# Reading a nanobody interface with a bacterial helicase, one swap at a time

The target is a bacterial helicase, possibly a single domain of it: MPKLNTFDVVIRTGARGPGAAPKWSINGFVVDFEQSKGGTGPGETFEGTANPGSFPHTLLIRGPESGAWDIEEARITYFTQGDQPYAVRLGAVTLDADADLNIWYERPQKVFDV

The starting binder is a 126-residue nanobody: EVQLQASGGGLVQAGGSLRLSCAASGRTDDIYVAAWFRQAPGKEREFVTAIFLLSGITSYTDSVKGRFTISRDNAKNTVYLEMNSLKPEDTAVYYCATQDISAFPSFNSAGVYDYWGQGTQVTVSS

Here is the predicted structure of the unmutated complex.
């Protein structure tokens, strides 16, 4: 993909969650979400928007520095230069200090249903 | 549940302008995307434009790019469609629709929208 201008995430937390807003990273650079609402505590839904304005080689939702984050569902909408917006749905995964959520291989699948 | 009220339609000459409104009430905190669709007589309902409410990012069908502008006022839970340089081909019933945060990845298909307003008629005379 040429350039990722913006992406949105909607992430639903299950039984365990850190409570604080997560971070994301692009090409190794860790960044806070620019706009957000909700949270990552148990049962909460987090909405965030990020504006990388760059060409991803890696793109991650970062695991919490301590404890576990049980993600029941994550939805990511990508706004790339020159293309229609594209969205994917990712199923359940648990993140922690050693596990991040990869939201970018060379091109995200158009639909991923759990 | 969400209720949507579309308004602002009317009769206008070609080249003219109209501004449509779509006011949302009820459980509006779960709305992720708002969109406008239109349906001309004898045709299928077609996607016109959408706005992602958190980011403000917009998408337009090709035939309206540069002429139509979607916008939002989050404080009023209202989405607007400003239509300029109107053509007779824009004559249709215009519907607003919303998709909540649990919806499917596609946003330009009518089937992924959970809530619909009643339409407002736009008629463009030559």

The site on the target is mostly strand, made up of Thr6, Asp8, Val10, Arg12, Gln35 to Lys37, Thr45, Glu47 to Thr49, Glu73, Arg75, Thr77, Phe79 and Tyr86 to Arg89. Loops contribute Asp83 to Pro85 and Lys110. Numbering runs sequentially along each chain and follows no antibody scheme.

Every structure and every verdict on binding here is a computer prediction, with nothing measured. Each step makes one swap in the binder and compares the result with the working design, the best so far. That role falls first to the starting nanobody, which cannot be placed on the target with confidence.

## 1. What does I57V do in CDR2?

I57V is predicted to be neutral, so the working design stays as it is. Valine keeps the branched, hydrophobic character of the binder's Ile57 and is one carbon smaller. Such a mild change may simply matter little, though neither version docks reliably enough to show why.

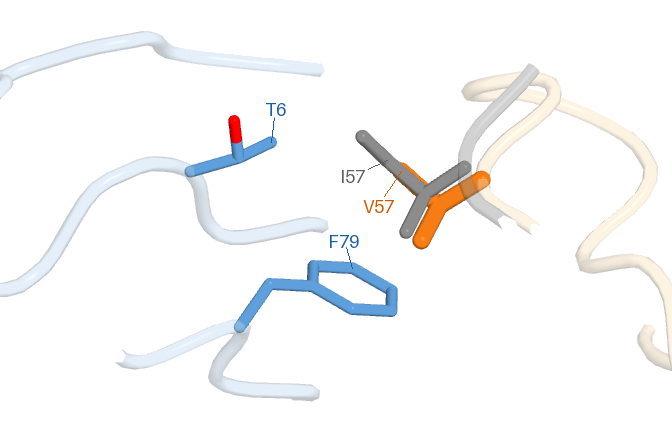
Close-up of I57V with target Thr6 and Phe79, showing the old side chain in gray, the new one in orange and target residues in blue. The close-ups each come from a single predicted structure, whose polar contacts are dashed; only those that persist from model to model count as bonds in the text.

## 2. How does a lysine fare at position 32?

Y32K ranks lower and is set aside. In CDR1, the broad aromatic ring of Tyr32 gives way to a flexible chain with a positive tip. The placement is uncertain before and after, so no particular contact can be blamed.

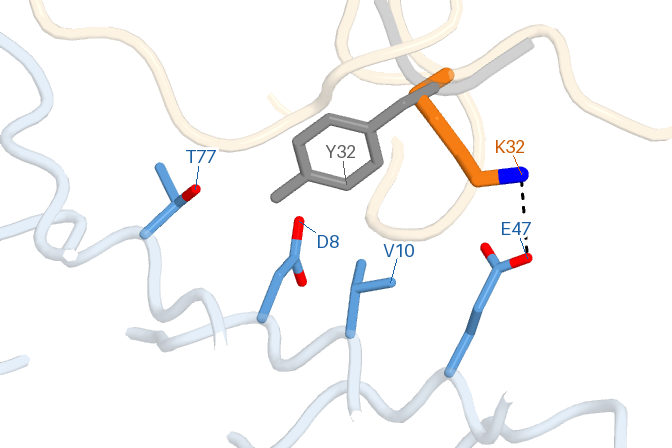
Y32K is shown with target Asp8, Val10, Glu47 and Thr77.

## 3. What happens when Phe104 becomes leucine?

F104L is predicted to be tolerated, with no clear gain, and the working design keeps Phe104. Leucine is still a sizeable hydrophobic residue, which may be all this CDR3 position needs for now. Both complexes are too uncertain to confirm that.

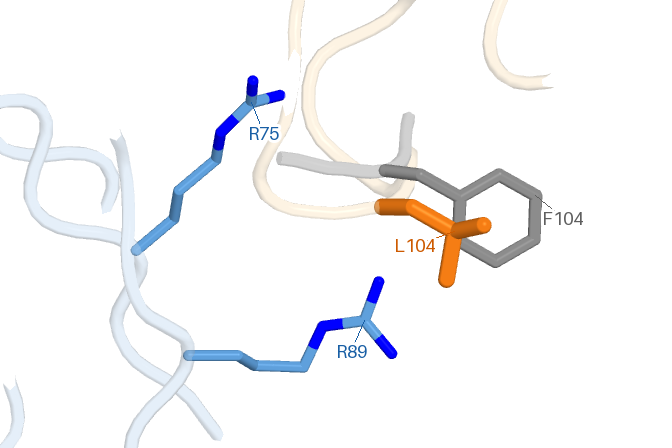
F104L appears beside target Arg75 and Arg89.

## 4. What follows from removing the side chain at position 54?

L54G gives a poorer predicted binder, and Leu54 stays. Glycine takes away a hydrophobic side chain and lets the CDR2 backbone move more freely. Either could be costly, but there is no dependable pose in which to tell them apart.

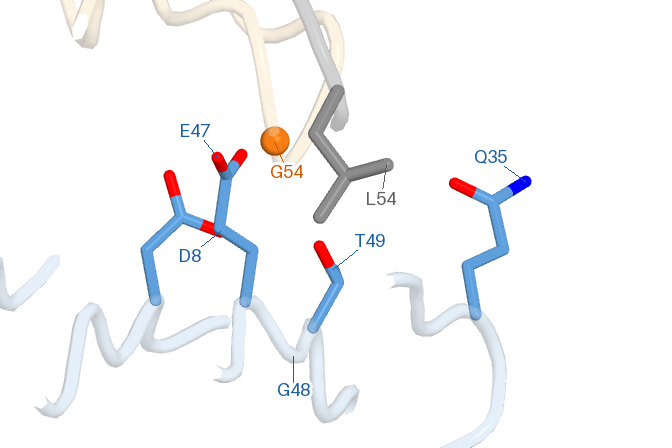
The view of L54G includes target Asp8, Gln35, Glu47, Gly48 and Thr49.

## 5. How does an aromatic ring compare with Leu54?

L54F ranks worse and is dropped. Phenylalanine is hydrophobic like leucine, but larger, flatter and more rigid. The docking remains unsettled, although the result suggests that an oily side chain alone is not enough here.

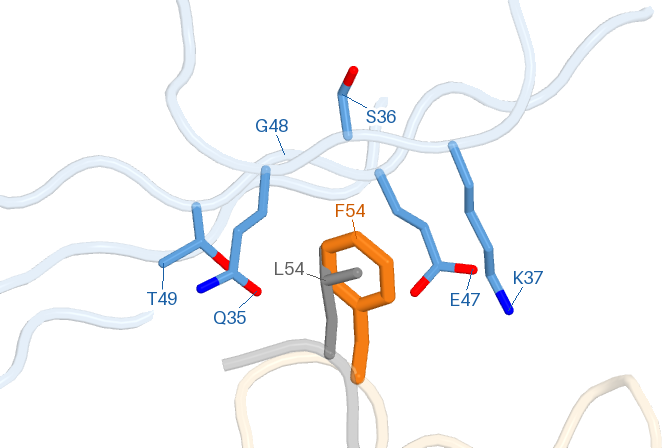
L54F is drawn with target Gln35 to Lys37 and Glu47 to Thr49.

## 6. What does a negative charge do at position 54?

L54E is predicted to be deleterious, leaving the working design unchanged. Glutamate's carboxylate needs water or a polar partner, whereas leucine is easily buried. With the binder's position in doubt, we cannot tell what surrounds that charge.

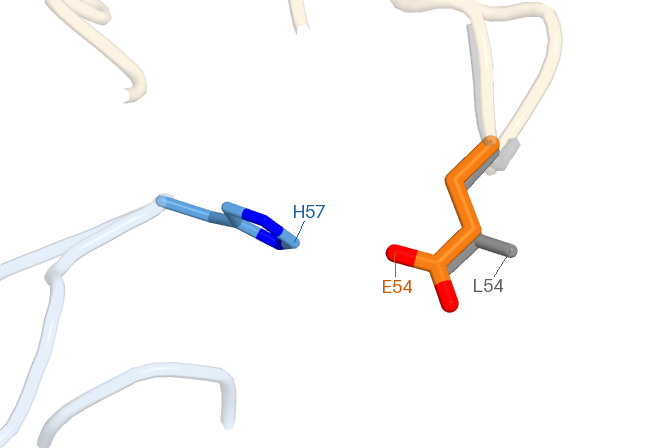
L54E is shown with target His57, with the old binder laid onto the new pose.

## 7. And a neutral amide in the same place?

L54Q also ranks lower and is discarded. Glutamine has roughly glutamate's shape without the charge, so charge alone is unlikely to explain the losses at this position. Again, no reliable contacts are available to say more.

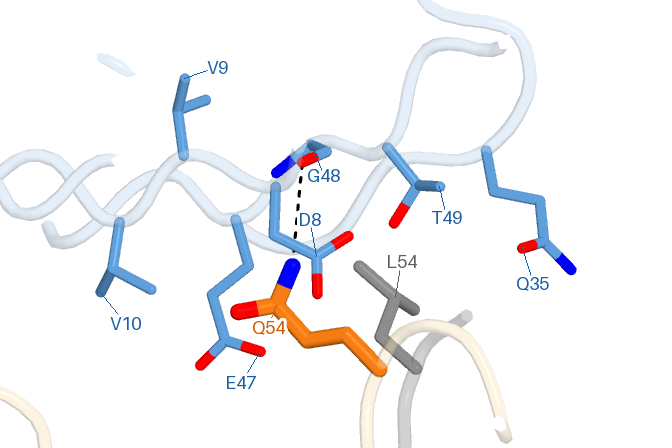
L54Q appears with target Asp8 to Val10, Gln35 and Glu47 to Thr49.

## 8. How does histidine fare in place of Ser55?

With S55H the nanobody is a poorer predicted binder, so Ser55 remains. Serine is small and often suits tight turns, while histidine brings a bulky polar ring into CDR2. Neither design settles convincingly on the target, which leaves the cause open.

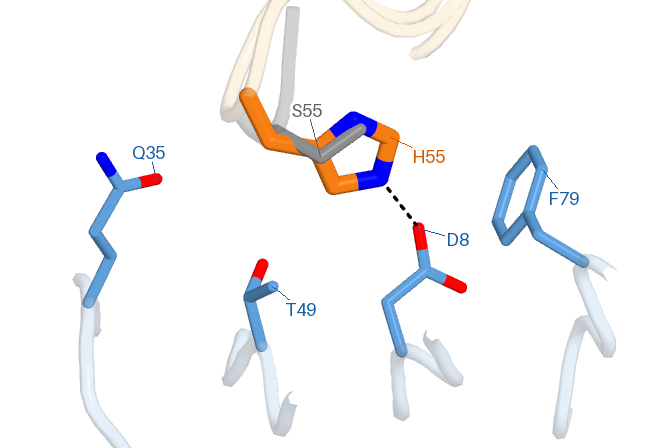
This close-up shows S55H with target Asp8, Gln35, Thr49 and Phe79.

## 9. What is the effect of glycine at position 32?

Y32G is predicted to be damaging and is not kept. Lysine and glycine differ greatly, yet both rank below tyrosine. Their shared loss of the ring and its hydroxyl is a plausible cause, though the uncertain poses cannot establish it.

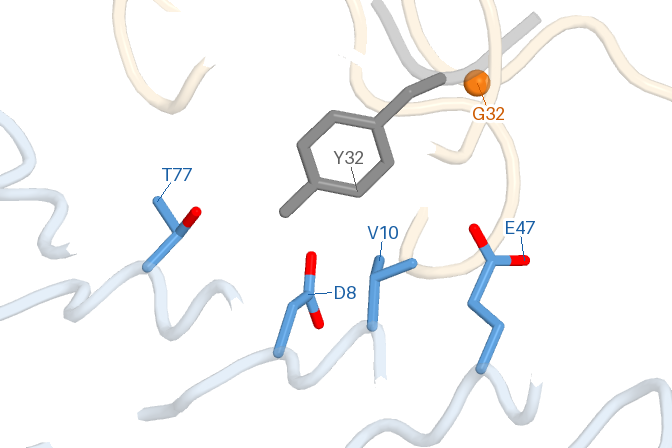
Y32G is drawn with target Asp8, Val10, Glu47 and Thr77.

## 10. What does a hydrophobic side chain do at position 55?

S55L ranks worse, and the working design holds. Leucine adds bulk and removes serine's hydroxyl. The docking is still unresolved, but a polar and a nonpolar replacement have now both fallen short, hinting that size may matter.

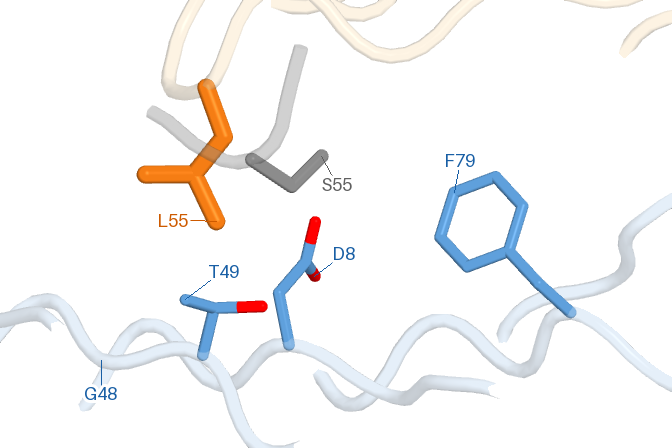
The view of S55L includes target Asp8, Gly48, Thr49 and Phe79.

## 11. How does arginine compare with Ser55?

S55R is predicted to be deleterious and is left behind. Arginine is long and positively charged, and like histidine and leucine it is much larger than serine. A preference for a small residue would fit all three results, although no trustworthy pose shows crowding.

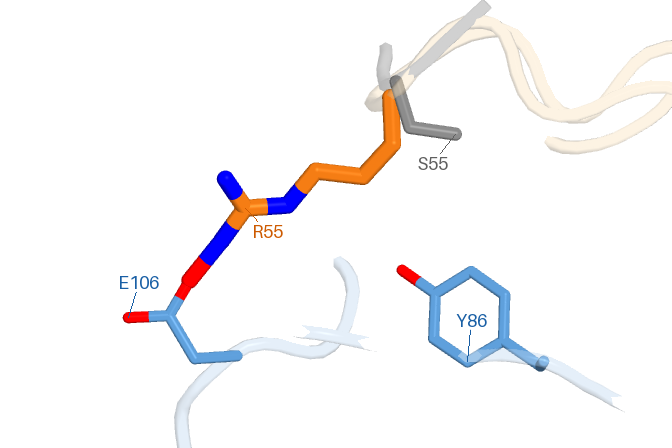
S55R is shown with target Tyr86 and Glu106, with the old binder laid onto the new pose.

## 12. What happens when Phe52 becomes serine?

F52S ranks lower, so Phe52 is retained. The swap replaces a large nonpolar ring in CDR2 with a small polar group. That surface might support the loop or meet the target, and these tentative complexes cannot say which.

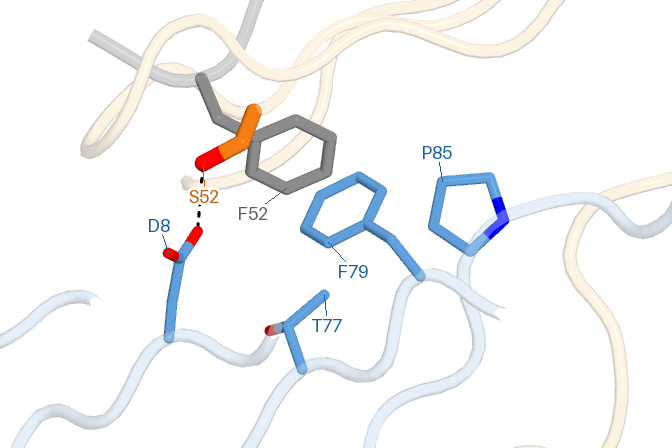
F52S appears with target Asp8, Thr77, Phe79 and Pro85.

## 13. What does histidine do at position 54?

L54H yields a poorer predicted binder and is dropped, again with no firm placement. Leucine now outranks glycine, phenylalanine, glutamate, glutamine and histidine. One reading that covers them all is that the position favors a medium-sized, branched, nonpolar side chain.

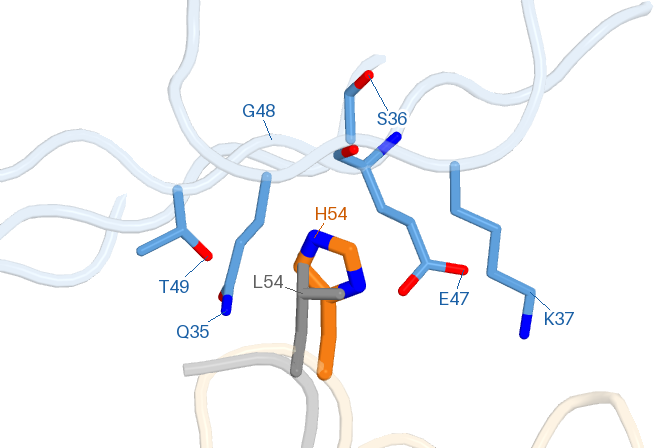
L54H is drawn with target Gln35 to Lys37 and Glu47 to Thr49.

## 14. What follows from exchanging Pro105 for glycine?

P105G ranks higher and becomes the working design. With proline in this CDR3 position the complex has no dependable pose. With glycine it has one, in which the backbone of the binder's Gly105 forms a hydrogen bond with the backbone of target Ala87.

Proline's ring restricts the main chain and leaves it without an amide hydrogen to donate. Glycine restores that hydrogen and allows many more conformations. Since Ala87 lies in a strand, a reasonable inference is that CDR3 can now line up against the strand's edge.

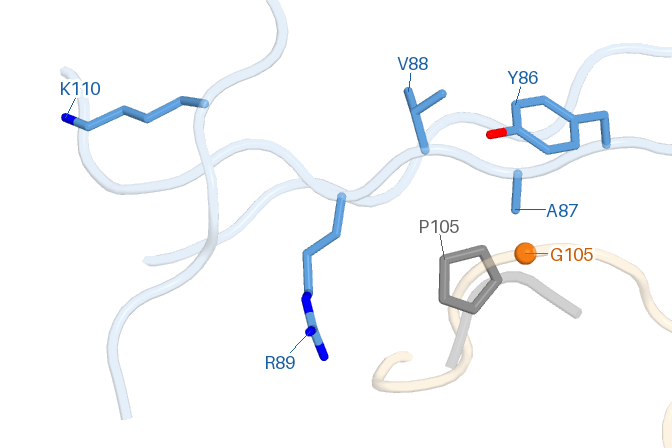
P105G is shown with target Tyr86 to Arg89 and Lys110.

## 15. How does tyrosine fare at position 106?

S106Y makes a far better predicted binder and joins P105G in the working design. The binder's Ser106 only grazes target Pro85. Tyr106 instead forms a hydrogen bond to target Asp83 and lies against Asp83, Gln84 and Tyr86. Tyrosine seems well suited to this stretch, where a loop runs into a strand, because it offers both a broad ring for packing and a group that can pair with aspartate.

Other contacts shift too. The binder's Phe107 gains a main-chain hydrogen bond with the backbone of target Pro85, extending the pairing along CDR3. The binder's Tyr32 comes to rest against target Glu47 and gives up its hydrogen bond to Thr77. The gain may therefore reflect better seating of the loop as well as the new side chain.

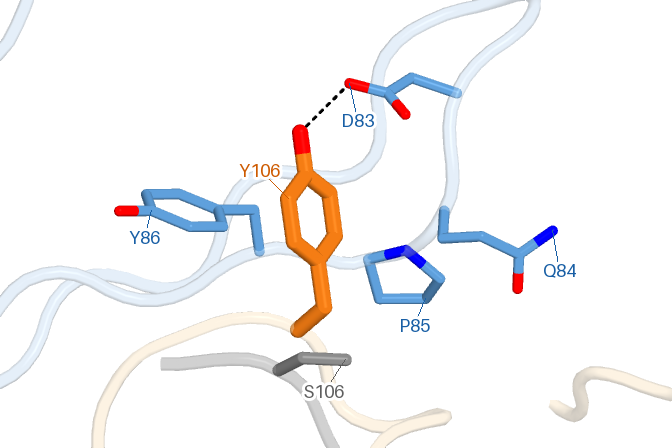
S106Y appears with target Asp83, Gln84, Pro85 and Tyr86.

## 16. What does an aromatic ring do at position 57?

I57F ranks worse and is not carried forward. The binder's Ile57 nestles against target Thr6 and Phe79, while Phe57 keeps Phe79 but trades Thr6 for Pro85. Nearby, the binder's Leu54 leaves target Gly48 and picks up Asp8, and Ser55 loses touch with Thr49. In CDR3, Asp100 loses a backbone hydrogen bond to target Arg75.

The larger ring appears to shift CDR2, with effects that spread across the interface. A preference for compact side chains would also fit the earlier tolerance of valine.

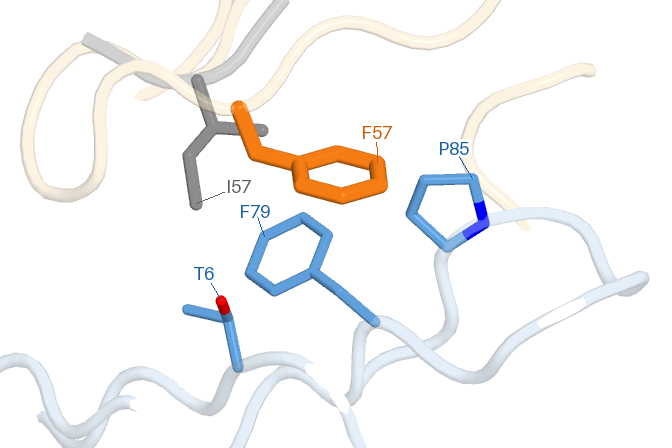
I57F is drawn with target Thr6, Phe79 and Pro85.

## 17. What happens when Gln99 becomes glutamate?

Q99E is predicted to be strongly beneficial and enters the working design alongside P105G and S106Y. The binder's Gln99, in CDR3, forms a hydrogen bond to target Arg75, and Glu99 turns that contact into a salt bridge.

The two side chains have nearly the same size and reach, so the added negative charge facing arginine is the likely source of the gain. The binder's Phe107 stops packing against target Tyr86, a loss that the new pairing seems to outweigh.

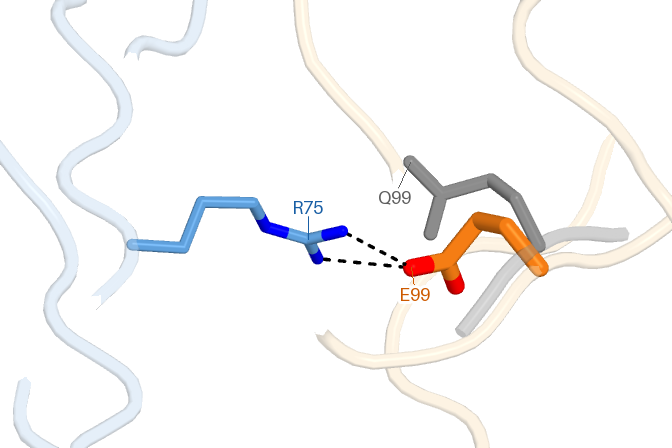
Q99E is shown with target Arg75.

## 18. How does I57F fare with Glu99 in place?

I57F is again a poorer predicted binder, so Ile57 stays. As before, the ring meets target Phe79 and Pro85 where isoleucine meets Thr6 and Phe79. The binder's Leu54 again exchanges target Gly48 for Asp8, and Ser55 parts from Thr49.

This time the binder's Tyr32 gains a hydrogen bond to target Glu47, while Phe107 regains Tyr86 and loses Thr77. The CDR2 changes recur in both backgrounds, which makes them the likelier explanation for the drop.

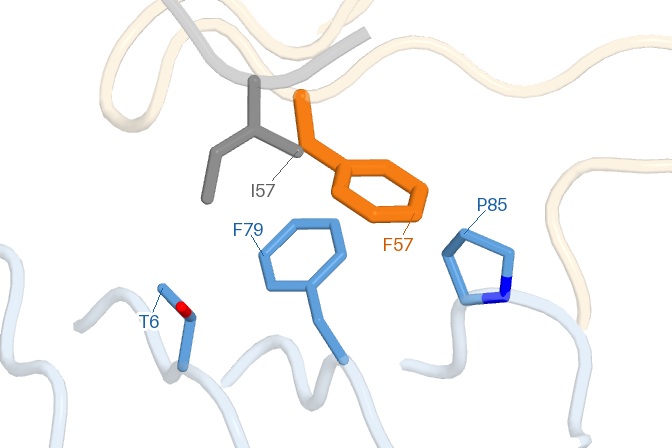
The view of I57F includes target Thr6, Phe79 and Pro85.

## The resulting design

The best design overall carries Q99E/P105G/S106Y, all in CDR3. It ranks far higher than the starting nanobody, and its predicted interface is a confident one.

Its sequence is: EVQLQASGGGLVQAGGSLRLSCAASGRTDDIYVAAWFRQAPGKEREFVTAIFLLSGITSYTDSVKGRFTISRDNAKNTVYLEMNSLKPEDTAVYYCATEDISAFGYFNSAGVYDYWGQGTQVTVSS

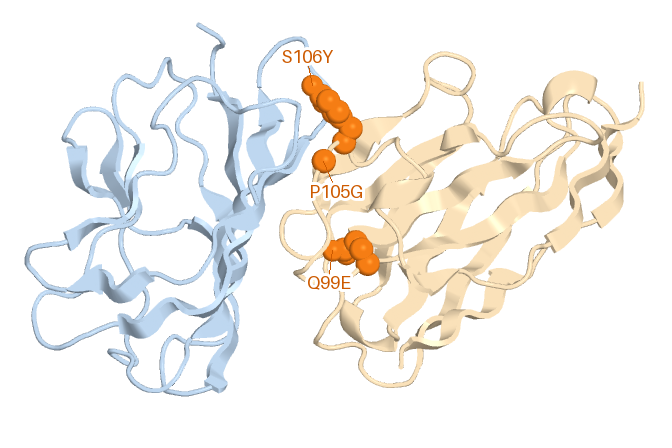
The whole final complex, with the target in pale blue, the binder in pale orange and the side chains that differ from the start as orange spheres.

## What this target wants from a binder

The predictions favor a CDR3 that pairs its backbone with the target's, through Gly105 with Ala87 and Phe107 with Pro85. They also favor a tyrosine at binder position 106 to cover target Asp83, Gln84 and Tyr86, and a glutamate at 99 to meet target Arg75. That arginine is a hub, since it also forms hydrogen bonds with the backbones of the binder's Asp100 and Ala103.

Hydrophobic residues fill out CDR3. Ile101 rests on target Val10 and Glu73, Phe104 on Val88 and Arg89, and Phe107 on Thr77, Pro85 and Ala87. Leucine is tolerated at 104, though only the starting background tests it.

In CDR1 and CDR2, the predictions favor the original side chains. Aromatic Tyr32 covers target Val10 and Glu47, and Phe52 covers Thr77, Phe79 and Pro85. Branched Leu54 sits against target Gln35, Glu47 and Gly48, small Ser55 against Thr49, and compact Ile57 against Thr6 and Phe79. The binder's Ser59 adds a hydrogen bond to target Gln84, which Asn108 in CDR3 also touches.

The predictions argue against proline at binder position 105 and phenylalanine at 57. More tentatively, because those comparisons lack reliable poses, they also discourage removing the rings at 32 and 52, enlarging Ser55, or replacing Leu54 with glycine or a polar, charged or aromatic residue.